# Side-chain swaps in a minibinder against a Dietzia timorensis carrier domain-containing protein

The target was a carrier domain-containing protein from Dietzia timorensis, or possibly one domain of it.

Target sequence: MTDAAQARKRALDVVEAMAPNPPVGGLQPELRLIDDLGFDSLRLVELTMALEDALELDPIPQARLAGVMTVDAVQDLAAEMKGSGS

Starting minibinder: SKDEAAYVLFMADNFDTLKKAAEKKAKSTGDPKYGKRLLKKVKDVEAFLPIMLEKVKRAAAAGLLN

The two are predicted to dock like this:
Amino acid sequence: MTDAAQARKRALDVVEAMAPNPPVGGLQPELRLIDDLGFDSLRLVELTMALEDALELDPIPQARLAGVMTVDAVQDLAAEMKGSGS
Amino acid sequence: SKDEAAYVLFMADNFDTLKKAAEKKAKSTGDPKYGKRLLKKVKDVEAFLPIMLEKVKRAAAAGLLN
């Protein structure tokens, strides 16, 4: 499994663990963090912290988080941020 | 972009709730490192929002958000 694929999987696992309203059929890429999975403002901040921990990242800048509103956007962020590390 | 605007507007509308919930969580967590980290993130959001909210409002007035 590539580093990017591993990062995407870890991000998916984190989102699934933290989603207040987990979907019946599992996470799909287009599901929206707030409207579909039930994240609120505190939960979104906590999600960021959990992603940093799971992926061993430095703090993610707010500019990179703006627009990360779907499952696949979280996975894309994870792959991009981890790709800059080893 | 629409999702960037959605993020900014949601966080701005809910910032007071976020701050209160984060302060409560930091006191109740029993992990002072987690609490400090959480409150630092809230400060980062607080600093970010006025800049981006102005950009979102200008884009909306110009018809760039659909």

Nothing was measured in the laboratory: all structures and effects on binding are computed predictions.

## 1. Positions 38 and 48

The first variant changed binder leucine 38 to tryptophan and phenylalanine 48 to tyrosine, both in helix 2. Leu38 had rested against target Leu42, Val45 and Met49, and Phe48 against Gln62, Ala63 and Ala66.

The result was a poorer predicted binder, so the starting design remained the baseline. Trp38 additionally reached target Glu46, which lost its hydrogen bond to binder Tyr34, while Tyr48 kept only Gln62. Extra bulk at 38 or a hydroxyl near the target's alanines may have spoiled the fit.

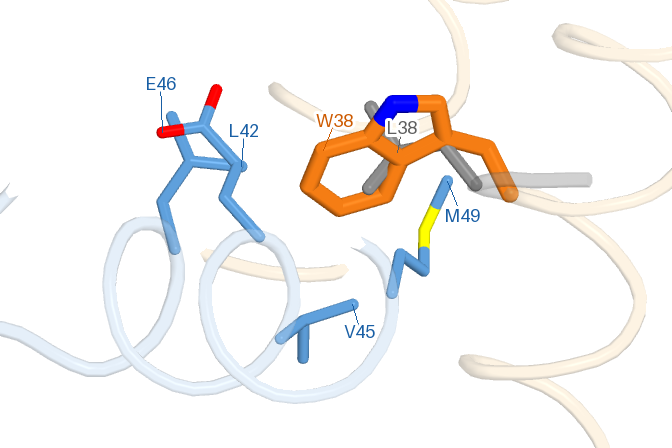
Leucine 38 to tryptophan, with the old side chain gray, the new one orange, and target Leu42, Val45, Glu46 and Met49 blue. Throughout, dashed lines are the polar contacts of just the one model drawn; the text goes by what most predictions agree on, which may be fewer bonds.

## 2. Positions 3 and 34

Next came aspartate 3 to methionine in helix 1 and tyrosine 34 to phenylalanine in helix 2. Asp3 had formed a salt bridge with target Arg32 and touched Gly67 and Met69; Tyr34 had hydrogen-bonded to target Glu46 and leaned on Met49.

Predicted binding hardly changed, and neither swap was kept. The Arg32 and Glu46 interactions disappeared while the others survived. Both polar links were perhaps worth little, as often happens where water competes for the same groups.

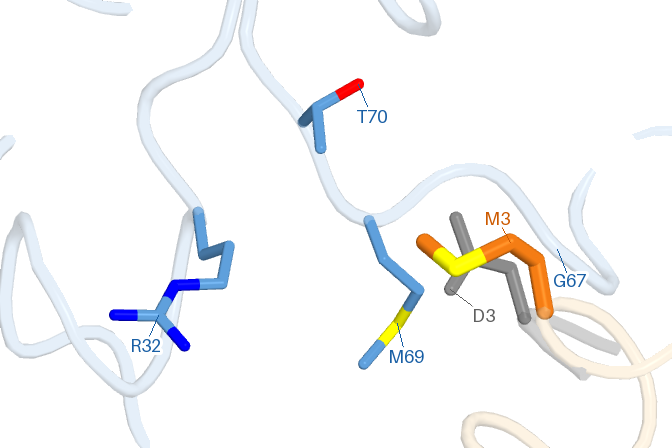
Aspartate 3 to methionine, beside target Arg32, Gly67 and Met69.

## 3. Positions 7 and 38

This variant combined tyrosine 7 to lysine with leucine 38 to tryptophan. Tyr7, in helix 1, had hydrogen-bonded to target Gln62 and covered Ala66 and Met69; Leu38 had met target Leu42, Val45 and Met49.

A large predicted loss ruled the pair out. Lys7 bonded to the backbone of target Leu65 and kept Met69 but left Gln62 and Ala66, while Trp38 again added Glu46. Binder Asp3 also lost target Arg32 and Gly67, and binder Phe10 lost Leu44. Removing the ring may have unsettled helix 1, although Trp38 could share the blame.

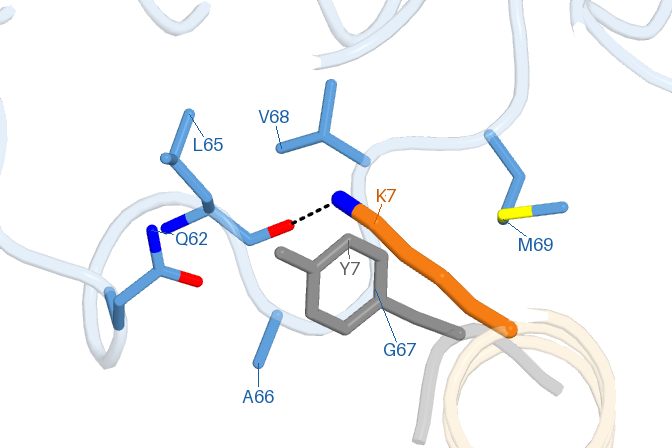
Tyrosine 7 to lysine, with target Gln62, Leu65, Ala66 and Met69.

## 4. Position 3

A single swap, aspartate 3 to leucine, replaced the residue that paired with target Arg32 and touched Gly67 and Met69.

The variant was expected to bind about as well as the baseline, which stayed. Leu3 retained only Gly67, again suggesting that the salt bridge was dispensable.

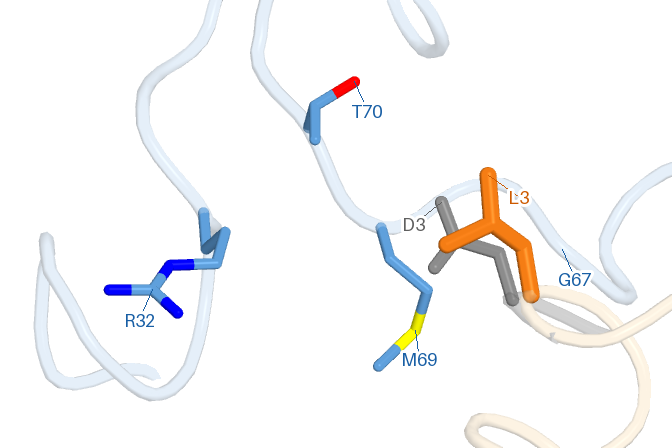
Aspartate 3 to leucine, near target Arg32, Gly67 and Met69.

## 5. Positions 3 and 10

Aspartate 3 to glutamate was paired with phenylalanine 10 to valine, both in helix 1. Asp3 had contacted target Arg32, Gly67 and Met69, while Phe10 had nestled among target Ile34, Asp40, Ser41 and Leu44.

The swaps were predicted to destabilize the complex and were dropped. Glu3 touched only Gly67, and Val10 only Ile34. Since position 3 had tolerated other changes, the likelier cause was that valine could not fill the space left by the ring.

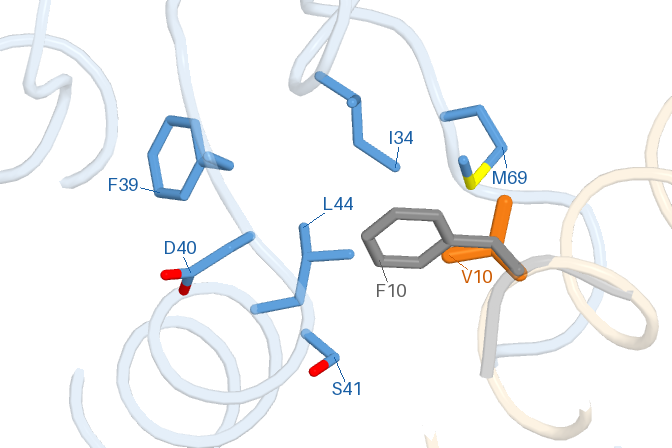
Phenylalanine 10 to valine, among target Ile34, Asp40, Ser41 and Leu44.

## 6. Position 18

Leucine 18 to histidine altered a helix 1 residue that lay against target Ser41, Leu42 and Val45.

This was a far poorer predicted binder and was set aside. His18 kept those neighbors and added hydrogen bonds to Ser41 and the backbones of Ser41 and Leu42, while binder Lys25 came near the like charge of target Arg43. The new bonds probably could not repay the cost of stripping water from a polar ring on a largely nonpolar patch.

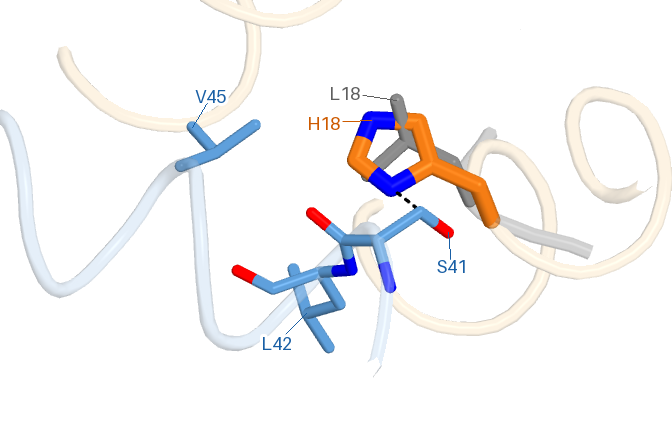
Leucine 18 to histidine, against target Ser41, Leu42 and Val45.

## 7. Positions 31 and 45

The binder next received aspartate 31 to serine in a loop and valine 45 to leucine in helix 2. Asp31 had made no lasting target contact, and binder Val45 had only grazed target Gln62.

A predicted gain made this the new baseline. Ser31 remained off the interface, whereas Leu45 settled against Gln62. Leucine's longer reach and greater preference for helices could explain the gain, but the loop swap may also have contributed.

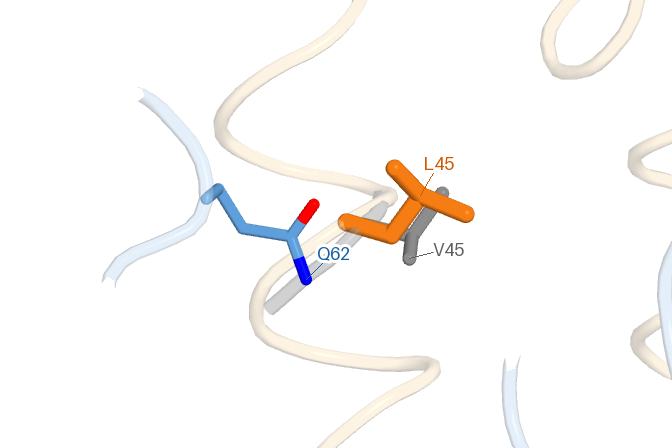
Binder valine 45 to leucine, next to target Gln62.

## 8. Position 4

Glutamate 4 to phenylalanine changed a residue early in helix 1 that rested on target Ala66.

The variant was expected to be a stronger binder, and Phe4 joined Ser31 and Leu45 in the baseline. Its partner was still Ala66, so the benefit probably lay in the kind of contact: an aromatic ring suits alanine's methyl group better than a charged side chain does.

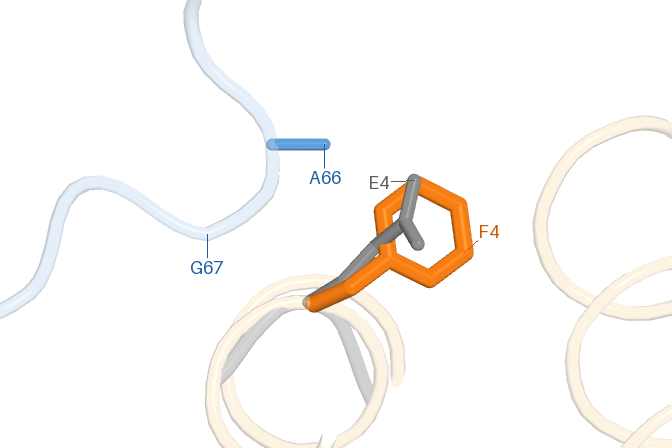
Glutamate 4 to phenylalanine, beside target Ala66 and Gly67.

## 9. Positions 6 and 64

Alanine 6 to glutamate in helix 1 came with leucine 64 to aspartate in the binder's tail. Ala6 had just brushed target Met69, and Leu64 had no regular target partner.

The prediction was essentially unchanged, and the baseline stood. Glu6 lay against Met69 and formed a salt bridge with target Arg32, but also approached target Asp35, so attraction and repulsion may have cancelled. Asp64 stayed off the interface.

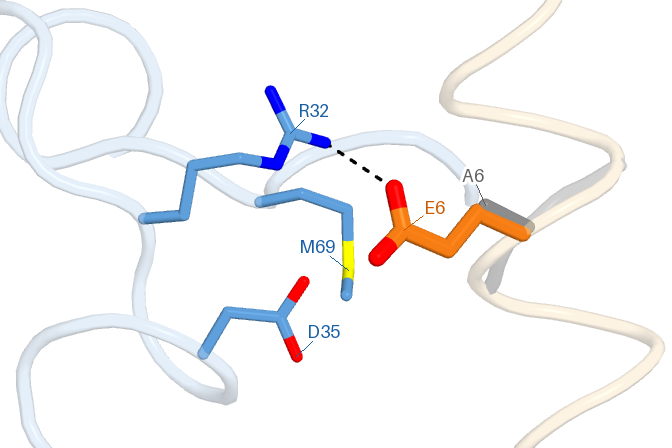
Alanine 6 to glutamate, with target Arg32, Asp35 and Met69.

## 10. Positions 6 and 53

Alanine 6 to glutamate returned, now with leucine 53 to isoleucine in helix 2. Ala6 had skimmed target Met69, while Leu53 had no persistent target contact.

Neither a predicted gain nor a loss emerged, and nothing was carried forward. Glu6 again sat by target Arg32, Asp35 and Met69. Ile53 found no partner, consistent with a mild change outside the interface.

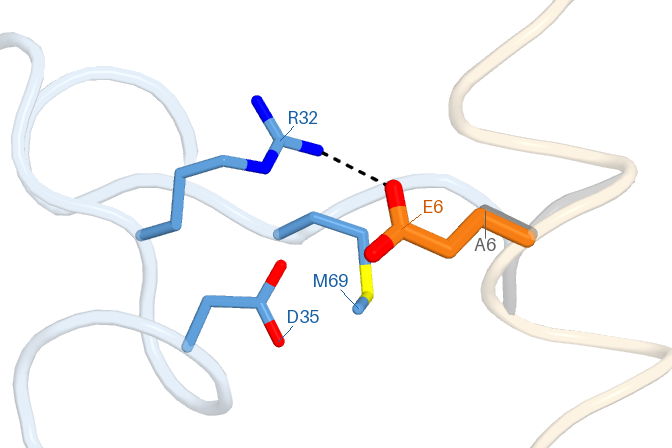
Alanine 6 to glutamate, near target Arg32, Asp35 and Met69.

## 11. Positions 10 and 44

This variant joined phenylalanine 10 to leucine with aspartate 44 to tyrosine. Phe10 had contacted target Ile34, Asp40, Ser41 and Leu44; binder Asp44, in helix 2, had scarcely reached target Gln62.

It was expected to be a weaker binder and was discarded. Leu10 held only Ile34, and Tyr44 still just grazed Gln62. As with valine, hydrophobicity at position 10 seemed insufficient without the ring's reach, though neither replacement was tested alone.

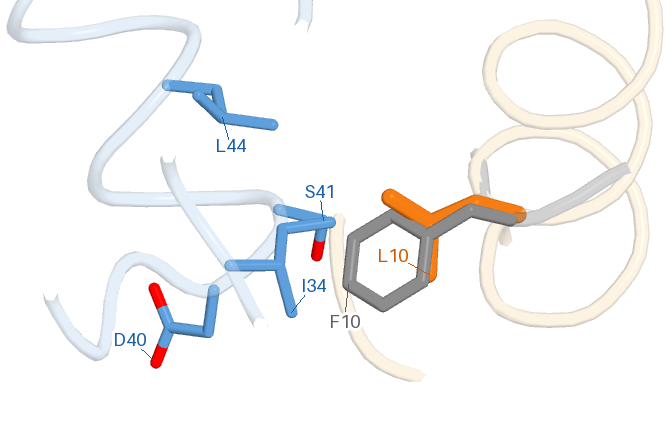
Phenylalanine 10 to leucine, among target Ile34, Asp40, Ser41 and Leu44.

## 12. Positions 4 and 41

Here the swaps were phenylalanine 4 to proline and lysine 41 to leucine. Phe4 had covered target Ala66; Lys41, in helix 2, had stretched across target Val45 and Met49 and formed a salt bridge with Glu52.

The pair brought a predicted loss and was not kept. Leu41 preserved the nonpolar contacts but lost the bridge. Pro4 traded Ala66 for a backbone hydrogen bond with target Gly67; binder Asp3 lost its contacts, and binder Phe10 gained target Met69. Either the missing charge or a rearranged start to helix 1 could have been responsible.

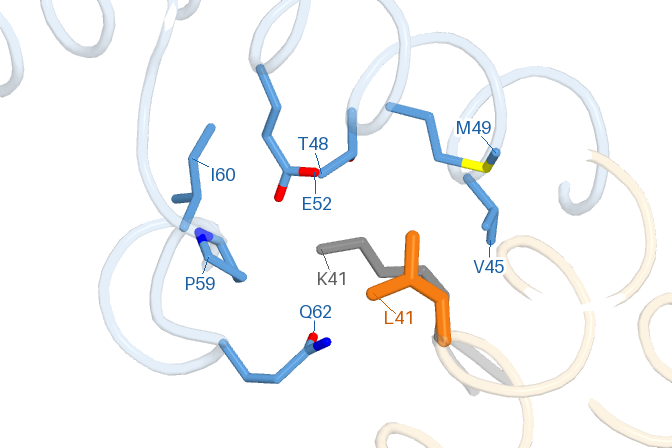
Lysine 41 to leucine, facing target Val45, Met49 and Glu52.

## 13. Position 6

Alanine 6 to glutamate was then tried alone, replacing a side chain in faint contact with target Met69.

Predicted binding stayed level, so Ala6 remained. Glu6 once more met Met69 and bridged to target Arg32 close to Asp35. With no second swap involved, this suggested that a salt bridge offers little when a like charge sits beside it.

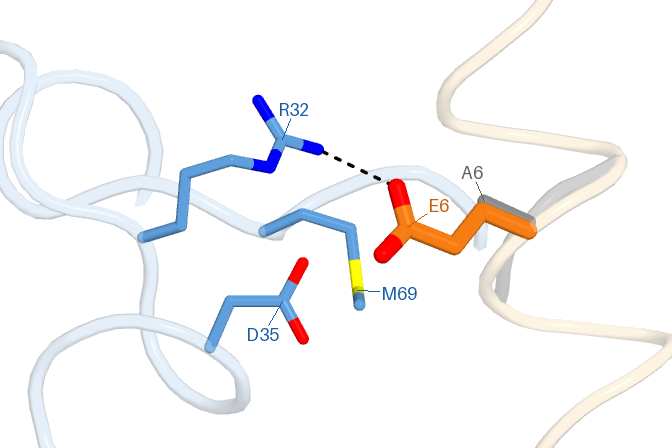
Alanine 6 to glutamate, alongside target Arg32, Asp35 and Met69.

## 14. Positions 7 and 34

Tyrosine 7 to leucine accompanied tyrosine 34 to valine. In this baseline, Tyr7 lay on target Leu65, Ala66 and Met69, and Tyr34 hydrogen-bonded to target Glu46 and touched Met49.

The combination was predicted to destabilize the complex greatly and was rejected. Leu7 exchanged Leu65 for target Gly67, Val34 lost Glu46 and hardly reached Met49, and binder Leu45 slipped off target Gln62. Both variants lacking Tyr7 had now fared very poorly, which pointed to its ring, though thinner coverage of Met49 may have added to the loss.

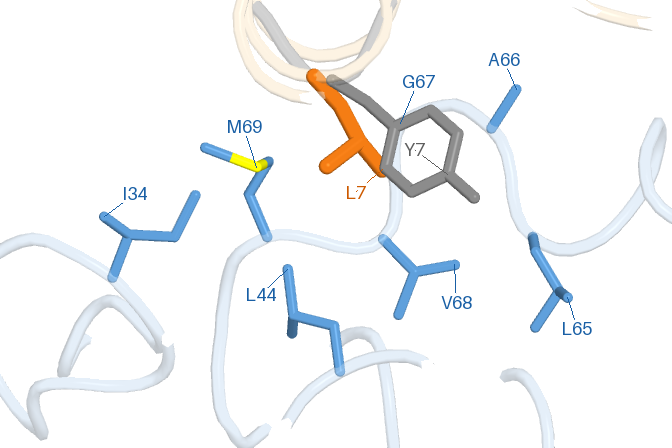
Tyrosine 7 to leucine, with target Leu65, Ala66, Gly67 and Met69.

## 15. Positions 10 and 18

Phenylalanine 10 to leucine was combined with leucine 18 to glutamate. Phe10 had touched target Ile34, Asp40, Ser41 and Leu44, and Leu18 target Ser41, Leu42 and Val45.

Expected to be a much weaker binder, the variant left the baseline in place. Leu10 again kept only Ile34. Glu18 touched Ser41 and bonded to the Leu42 backbone, but lost Val45 and approached the negative Asp40; binder Ala21 also lost Leu42. Repulsion and a partly buried charge probably compounded the loss of the ring.

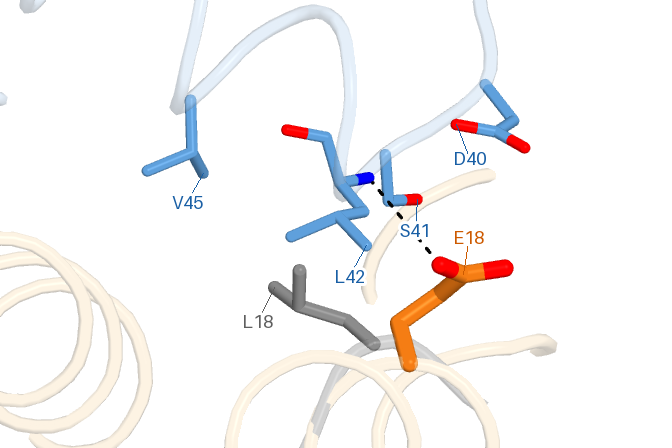
Leucine 18 to glutamate, beside target Asp40, Ser41, Leu42 and Val45.

## 16. Positions 10 and 25

Helix 1 next took phenylalanine 10 to tyrosine and lysine 25 to histidine. Phe10 had sat among target Ile34, Asp40, Ser41 and Leu44, and Lys25 had formed a salt bridge with target Glu46.

The variant was a comparable predicted binder and was not adopted. Tyr10 lost Leu44 but held the other contacts and bonded to the Ser41 backbone, while His25 hydrogen-bonded to Glu46. Each replacement apparently preserved enough of the original role.

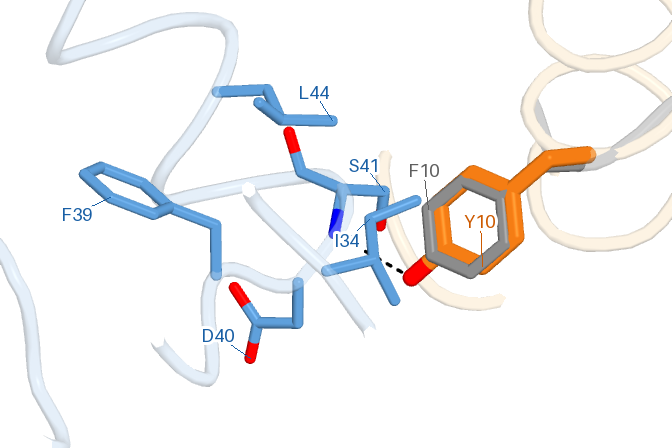
Phenylalanine 10 to tyrosine, with target Ile34, Asp40, Ser41 and Leu44.

## 17. Positions 52 and 64

Methionine 52 to glycine in helix 2 was paired with leucine 64 to aspartate in the tail. Neither old residue had engaged the target consistently.

This was a better predicted binder and became the baseline. Neither new residue engaged the target either, so contacts did not explain the gain. Asp64 had appeared in a neutral variant earlier, hinting at Gly52, but neither swap was isolated.

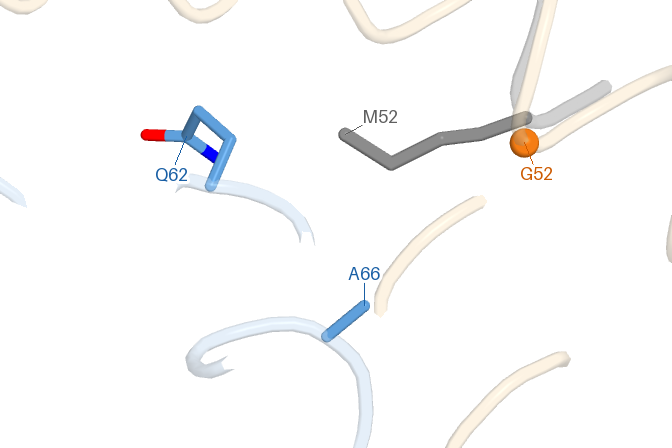
Methionine 52 to glycine, shown with target Gln62 and Ala66.

## 18. Position 34

Tyrosine 34 to leucine replaced the side chain that hydrogen-bonded to target Glu46 and leaned on Met49.

Predicted binding was about the same, and Tyr34 stayed. Leu34 kept Met49 without the hydrogen bond, and binder Leu38 lost target Val45. Like Phe34 earlier, it suggested that covering Met49 was enough here.

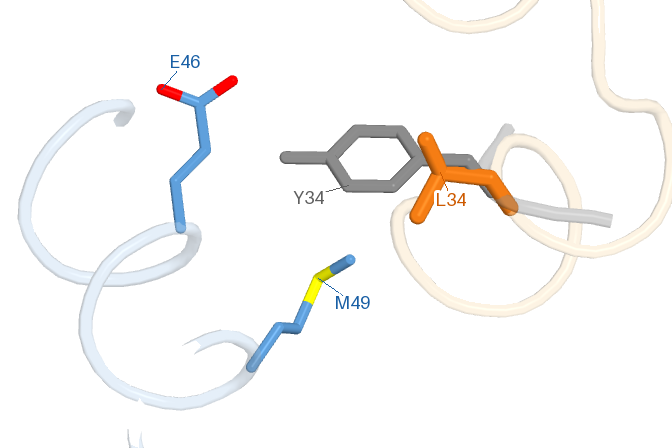
Tyrosine 34 to leucine, near target Glu46 and Met49.

## The resulting design and what the predictions favor

The best design was variant 17, a far better predicted binder than the start. It carried glutamate 4 to phenylalanine, aspartate 31 to serine, valine 45 to leucine, methionine 52 to glycine and leucine 64 to aspartate.

Final sequence: SKDFAAYVLFMADNFDTLKKAAEKKAKSTGSPKYGKRLLKKVKDLEAFLPIGLEKVKRAAAAGDLN

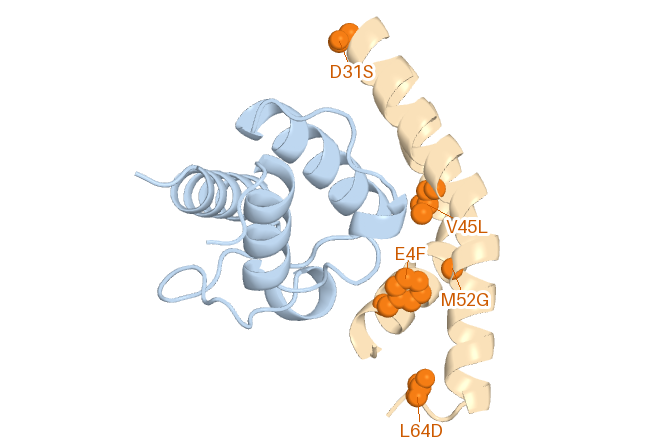
The whole final complex, with the target pale blue, the binder pale orange and side chains that differ from the start as orange spheres.

On binder helix 1, the predictions favor aromatic and nonpolar coverage: phenylalanine at 4 over target Ala66, tyrosine at 7 over Leu65, Ala66 and Met69, phenylalanine or tyrosine at 10 by Ile34 and Ser41, and leucine at 18 against Leu42 and Val45.

On helix 2, where the evidence came mostly from paired swaps, they favor Leu38 on target Leu42, Val45 and Met49, Lys41 opposite target Glu52, and Leu45 and Phe48 by target Gln62. Position 34 appears to need a side chain long enough to cover target Met49.

The predictions disfavor histidine or glutamate at binder position 18, loss of the rings at 7 and 10, and, less certainly, tryptophan at 38 or proline at 4. Salt bridges to target Arg32 made little difference. Overall, they favor well-fitted nonpolar contact over additional polar bonds.